# Mutating a minibinder against a fibronectin/fibrinogen-binding protein

The target is a fibronectin/fibrinogen-binding protein from Bacillota.

Target sequence: MQNEELTFKMARKEELWFHAKDIPGSHVVISGNLDPSDEVKTDAAELAAYFSQGRLSNLVQVDMIEVKKLNKPTGGKPGFVTYTGQKTLRVTPDPEKIASMKKS

Starting binder sequence: QNYVIIEGPVPNSDGTSTVFFRVITKDGEKVDLRATIDKEKLGESEEETYERFVEYGKKIKKMADNGEFEKLKKLTDEDLESLDFDDLQ

Folding the sequences together gives this model.
């Protein structure tokens, strides 16, 4: 799976990256806004939570960190990264808010 | 300030992959787009599929930076899948 590497190729070093904590899920990046509001951060975190193995949970922890602080170990699994210094948001995935993205 | 939230690619059980884009305008409007690629149907390698997604993302970010949100709203899943994207350059 090369899916997570695509996000890294499109993201700039100073942009914020989101991922559900400690569970498989998609990588989410906010591009074009280096100082996003709390509302925008929550929106991105809800997307990361929805597109994770925690999507049916009432509460998903989502890590937020700048792309430049991610480490991709040499020889690691595709999409596997390590990091420290992240902030963690707690969100509830809302399928109704995401349904428009899946319709069609 | 216009910006784009990029999520994916998300691997699907049938071997396809999907990337989601949410473009947010400075007025607070959201335009949701998605692109799904079936590399077996298109005969593409995994690297070619990645290059296609990168190209879509670059074009979408350019349209957002240029304020072309009415054009973004008119994109459909079929346009992205069929590569009719060139009509919006």
């Amino acid at each position: 799976m090369q899916n997570e590497e695509l996000t890294f190729k499109m993201a700039r070093k100073e942009e914020l990256w989101f991922h559900a904590k400690d569970i498989p899920g998609s990588h989410v990046v906010i591009s074009g806004n280096l100082d996003p509001s709390d509302e925008v951060k929550t929106d991105a975190a809800e997307l990361a939570a929805y597109f994770s193995q925690g999507r049916l949970s009432n509460l998903v922890q989502v890590d937020m960190i700048e792309v430049k602080k991610l480490n991709k170990p040499t020889g690691g699994k595709p999409g596997f990264v390590t990091y420290t210094g992240q902030k963690t948001l707690r969100v509830t995935p809302d399928p109704e808010k995401i349904a428009s993205m899946k319709k069609s | 300030q216009n910006y784009v939230i990029i999520e994916g690619p998300v691997p699907n059980s049938d071997g396809t992959s999907t990337v989601f884009f949410r473009v947010i305008t400075k007025d607070g409007e959201k335009v949701d787009l998605r692109a799904t690629i079936d590399k077996e149907k298109l005969g593409e390698s995994e690297e070619e599929t990645y290059e296609r997604f990168v190209e879509y993302g670059k074009k979408i970010k350019k349209m957002a930076d240029n304020g072309e949100f009415e054009k973004l709203k008119k994109l459909t899943d079929e346009d992205l899948e069929s590569l009719d994207f060139d009509d919006l350059q």

All structures here are computed models, and the binding outcomes are predictions drawn from them, not measurements.

## 1. I6Q/E46R

The first design carries I6Q/E46R, which diminishes predicted binding. In the binder's first strand, I6 rests against target M10 and shares a backbone hydrogen bond with target V29, while E46, in the first helix, has no stable contact. The mutant cannot be placed reliably on the target. Polar glutamine may suit the site beside M10 poorly, but its effect is not isolated. The starting sequence remains the working design.

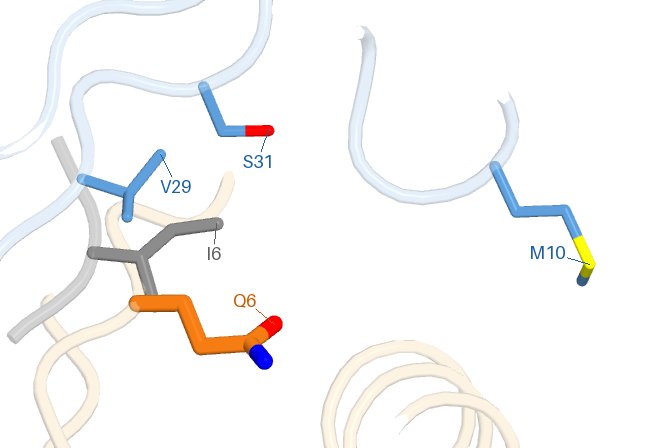
I6Q is shown near target M10, V29 and S31, with the old side chain gray, the new one orange and target residues blue. Here and below, any dashes link polar atoms that lie close in one sampled model; only those that persist from model to model count as bonds in the text.

## 2. Y3Q

After Y3Q, the binder is expected to bind about as before. Y3, early in the first strand, lies against target G32, N33 and V40. Glutamine still meets N33 and V40 and adds a hydrogen bond to N33, while binder I5 reaches target D43. These gains may offset the lost ring. The working design keeps Y3.

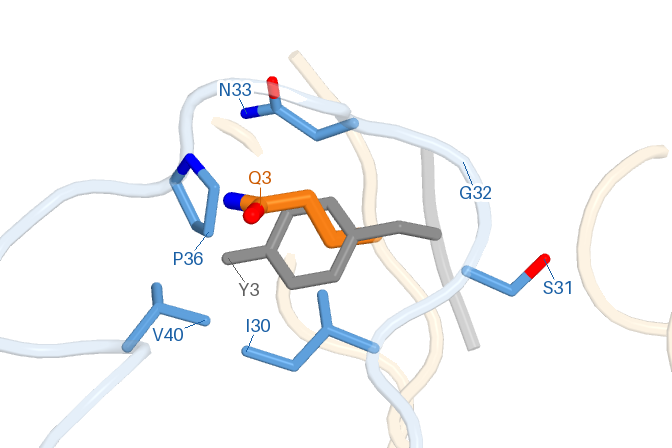
Y3Q is shown with target G32, N33 and V40 among its neighbors.

## 3. I6L/F53V

Versus the working design, I6L/F53V is predicted to bind worse. No dependable complex emerges, although leucine is as hydrophobic as the isoleucine that met target M10. Side-chain shape may matter there, or F53, a helix residue without a lasting target contact, may support the binder's fold. Neither mutation is kept.

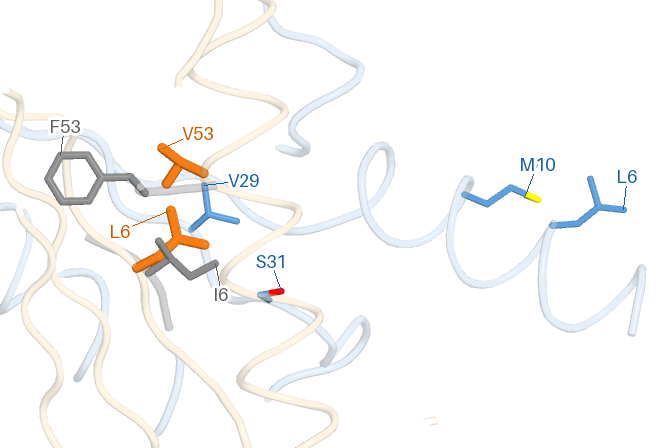
I6L/F53V is shown near target L6, M10, V29 and S31.

## 4. R34F

The computed affinity of the R34F design declines relative to the working design. R34, in the binder's fourth strand, donates a hydrogen bond to the backbone of target K102. A phenylalanine side chain cannot do this, which may explain why the mutant has no convincing placement. R34 stays.

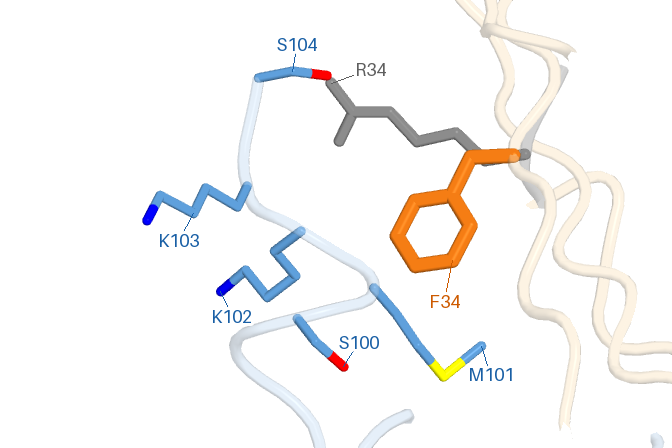
R34F is overlaid on the earlier pose, beside target residues S100 through S104.

## 5. R34L/Y50F

The predicted effect of R34L/Y50F is to reduce binding. Leucine also cannot bond to the backbone of target K102, and Y50F removes the hydroxyl from a helix residue that leans on target L6. The mutant's position is again uncertain. Given design 4, losing arginine is a plausible cause, although the mutations are not separated here. The pair is dropped.

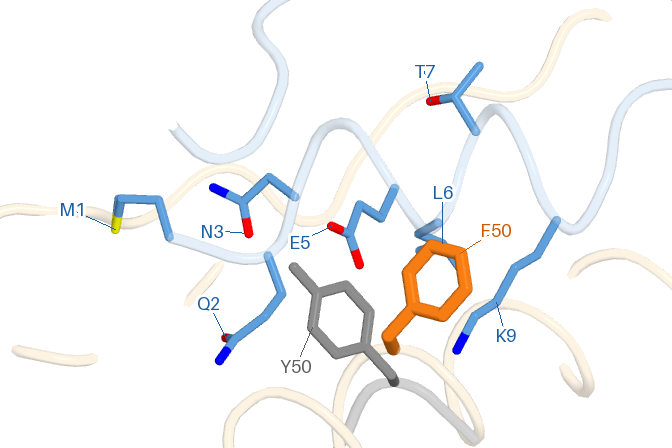
Y50F is overlaid on the earlier pose, near target N3, E5, L6 and K9.

## 6. E7V

Here E7V is examined, and it greatly enhances predicted binding. E7, in the first strand, hydrogen-bonds to target S26 but also lies against hydrophobic V28 and F51. Valine gives up S26, keeps V28 and F51, and adds target L47. Burying a charge in this nonpolar patch is probably costly, whereas valine matches the surface and favors strand geometry. E7V enters the working design.

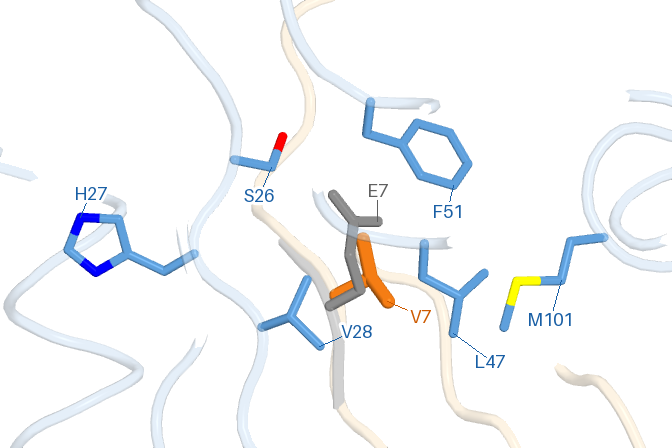
E7V is shown among target S26, V28, L47 and F51.

## 7. K30A/E46M

With K30A/E46M, the binder is expected to hold on about as well as before. Alanine removes the salt bridge between K30, in the fourth strand, and target D43. Binder position 46 merely grazes the target, at M1 before and Q2 after, and binder P9 gains a backbone hydrogen bond to target S26. The salt bridge seems dispensable, unless other changes compensate. The working design is unchanged.

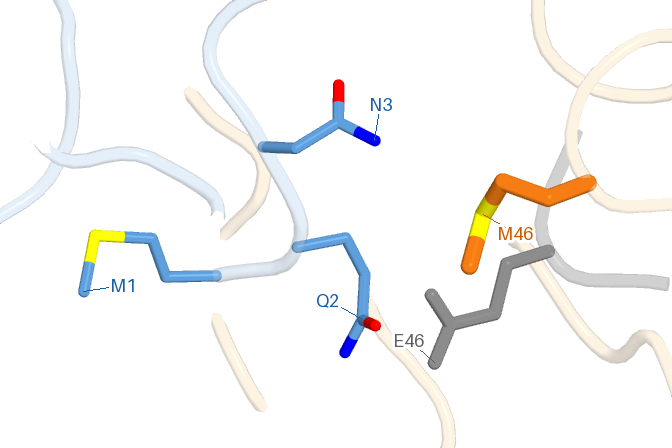
E46M is shown near target M1, Q2 and N3.

## 8. F21L/D32N

Compared with the working design, F21L/D32N binds worse in the model. Position 21, in the third strand, only brushes target M101 with either side chain. In the fourth strand, N32 keeps contact with M101 but loses the hydrogen bond and packing that D32 had with target S100. Binder V19 also leaves target L6, although binder I5 and R22 gain contacts with target D43. Either the lost bond or altered internal packing could be responsible, and both mutations are discarded.

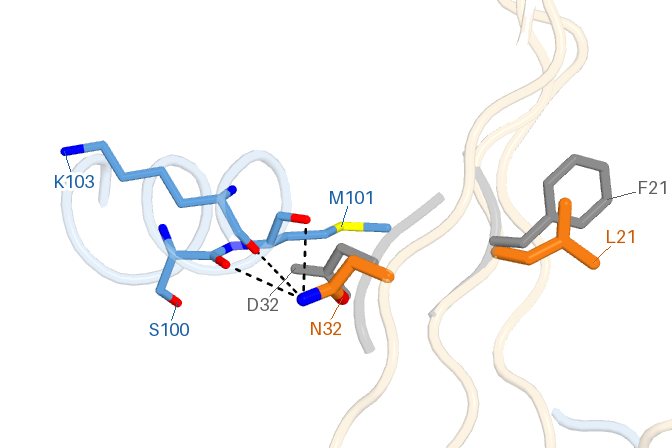
F21L/D32N is shown near target S100, M101 and K103.

## 9. P11D

The computed affinity of P11D is on par with the working design. Neither proline nor aspartate at this second-strand position makes a persistent target contact, consistent with a site outside the interface. P11 is retained.

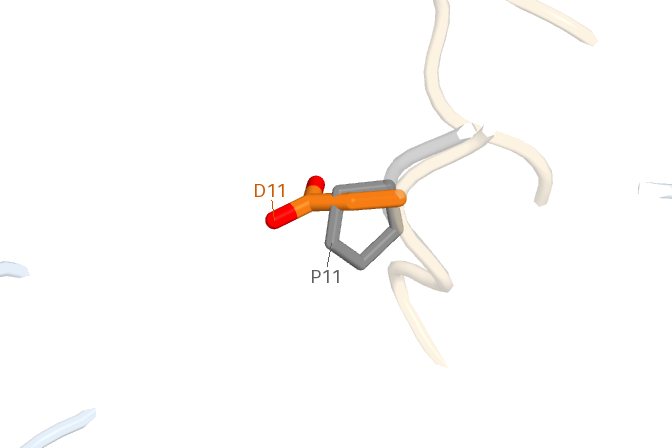
P11D is shown with no target residue close enough to draw.

## 10. E44M/Y50F

The predicted effect of E44M/Y50F is to improve binding. Loop position 44 has no stable target contact either way. Y50 now lies along target Q2, E5 and K9, whereas F50 settles against target N3. Binder R34 gains a hydrogen bond to the backbone of target K103, and binder V54 loses target M10. These contacts do not clearly explain the gain, and neither mutation can take sole credit. Both join E7V in the working design.

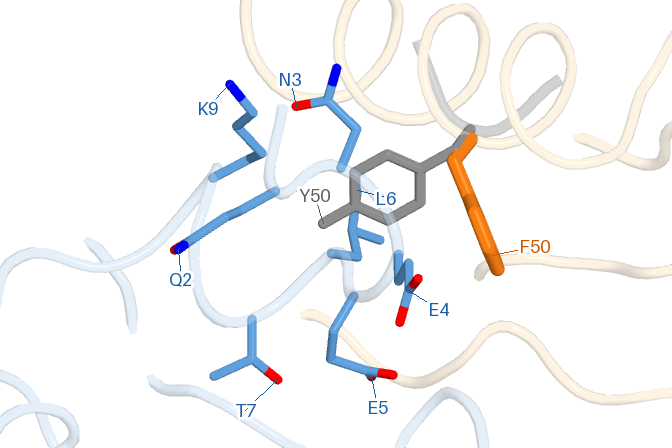
Y50F is shown near target Q2, N3, E5 and K9.

## 11. V4A/F20Y

Next comes V4A/F20Y, which diminishes predicted binding. A4 preserves the first strand's backbone bond to target S31, and Y20, in the third strand, meets target F51 and M101 as F20 did. Elsewhere, binder F50 and K61 lose packing with target N3 and S31, respectively, and binder D77 loses its salt bridge to target K103. Alanine may weaken the strand, or the hydroxyl may suit its nonpolar neighbors poorly. Neither mutation is adopted.

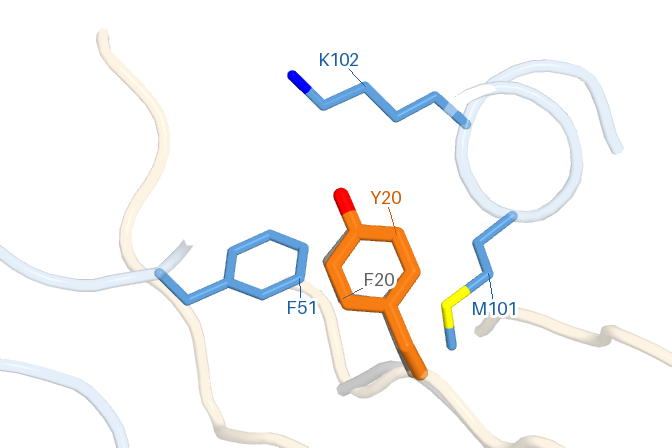
F20Y is shown beside target F51, M101 and K102.

## 12. I6V/F20Y

After I6V/F20Y, the binder is expected to bind more loosely. V6 keeps the backbone bond to target V29, but its shorter side chain no longer fits against M10 or V29. Y20 retains target F51 and M101. The binder shifts, drawing its Y3 away from target I30 and G32. Lost packing at position 6 is a plausible cause, though F20Y may contribute. The pair is set aside.

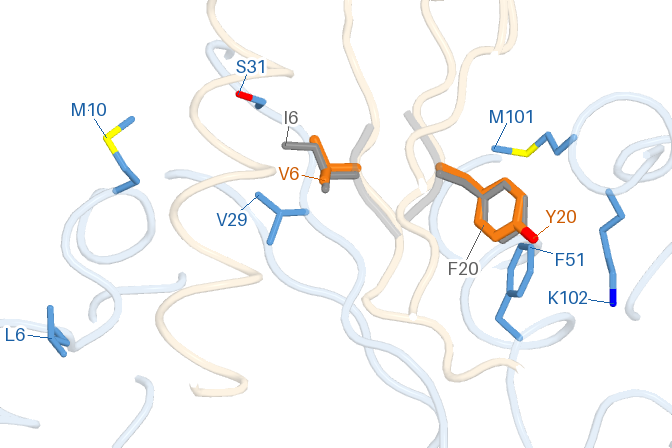
I6V/F20Y is shown with target M10, V29, F51 and M101.

## 13. Y3R/R34P

Against the working design, Y3R/R34P is predicted to bind worse. R3 keeps target I30 and V40 but trades G32 and N33 for P36. P34 only skims target M101 and K103, losing the hydrogen bond to the K103 backbone, and proline may also distort the strand. This agrees with the earlier R34 replacements, without excluding a cost from Y3R. Neither is carried forward.

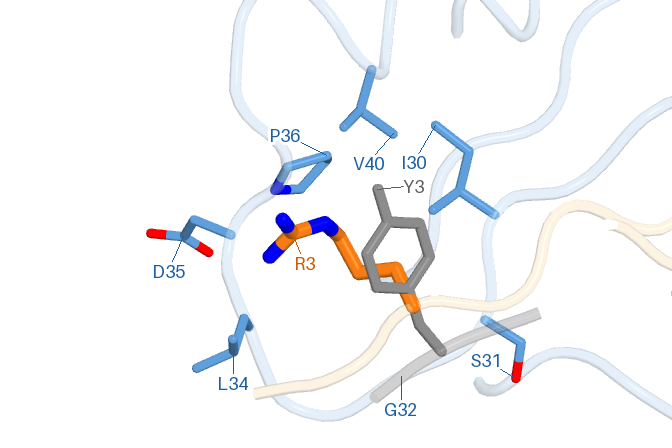
Y3R is shown near target I30, G32, P36 and V40.

## 14. I6V/R52F

The computed affinity of I6V/R52F falls below that of the working design. Helix position 52 has no lasting target contact as either residue. V6 again loses packing with target M10 and V29, and the binder moves much as in design 12. The repetition with a different partner mutation points toward I6V, though it is not tested alone. The working design stands.

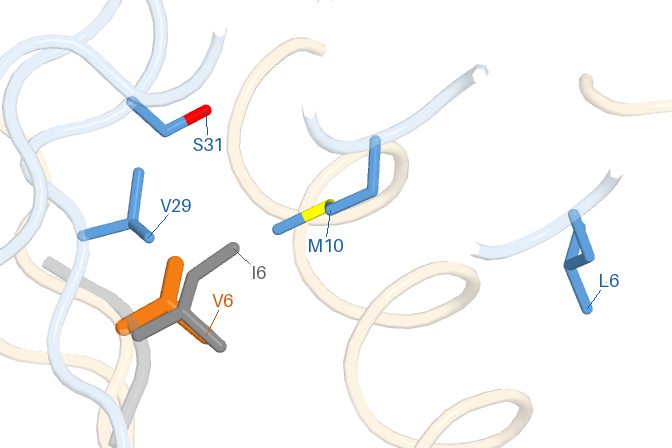
I6V is shown near target L6, M10, V29 and S31.

## 15. K58R

The predicted effect of K58R is to reduce binding. In the helix, K58 hardly reaches target M10. Arginine hydrogen-bonds to the backbone of target A11, lies along A11 and R12, and forms a salt bridge with target E15. However, the binder shifts, and its I6 loses packing with target M10 and V29. The new polar contacts apparently cost a more valuable hydrophobic fit. K58 stays.

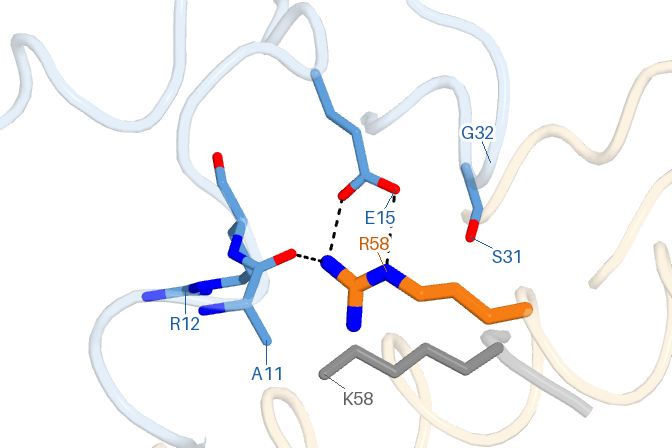
K58R is shown near target A11, R12, E15 and S31, with the old binder overlaid on the new pose.

## 16. Y3I/V4W

Here Y3I/V4W is examined, and predicted binding is diminished. I3 retains target N33 and V40 but loses I30 and G32. W4 keeps the backbone bond to target S31 and adds packing there. Despite gains elsewhere, binder I6, D32 and F50 lose packing with target V29, S100 and N3, respectively. The reshaped strand may seat less well, through either mutation. Both are dropped.

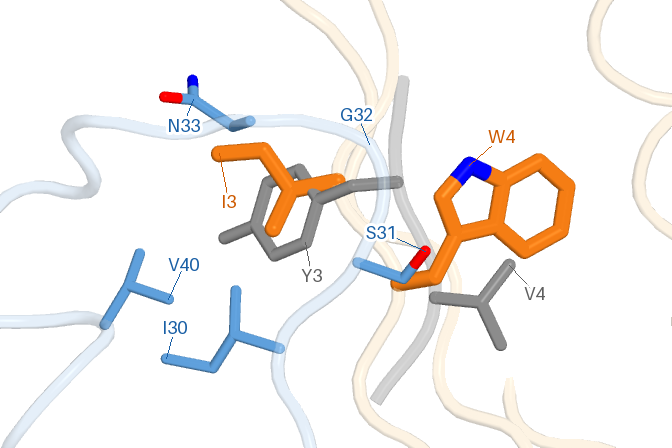
Y3I/V4W is shown near target I30, S31, G32, N33 and V40.

## The best design

The best design is E7V/E44M/Y50F. It is predicted to bind far better than the start, and its interface is modeled with confidence.

Final sequence: QNYVIIVGPVPNSDGTSTVFFRVITKDGEKVDLRATIDKEKLGMSEEETFERFVEYGKKIKKMADNGEFEKLKKLTDEDLESLDFDDLQ

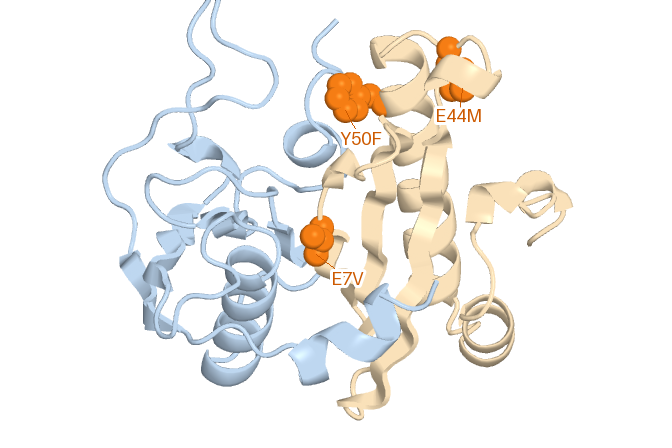
The whole final complex shows the target in pale blue, the binder in pale orange and the mutated side chains as orange spheres.

## What this target wants

The predictions favor a binder whose first strand and adjoining loop pair with the target's backbone, joining binder V4, I6 and G8 to target S31, V29 and H27. The clearest preference is for nonpolar valine over glutamate at position 7, facing target V28, L47 and F51. Isoleucine appears suited to position 6, against target M10 and V29, although every replacement came with a second mutation. Position 3 accepts tyrosine or glutamine.

Beyond that strand, the predictions favor keeping binder R34 as a hydrogen-bond donor to the target backbone at K102 or K103. Paired mutations give more tentative support to valine at position 4, phenylalanine at 20 against target F51 and M101, and aspartate at 32 beside target S100. Binder M44 and F50 are favored as a pair, while positions 11, 30 and 46 seem more tolerant.

The models argue against placing charge in the hydrophobic patch, shortening I6, putting a nonpolar residue at position 34, or adding peripheral contacts that pull the central strand out of its fit.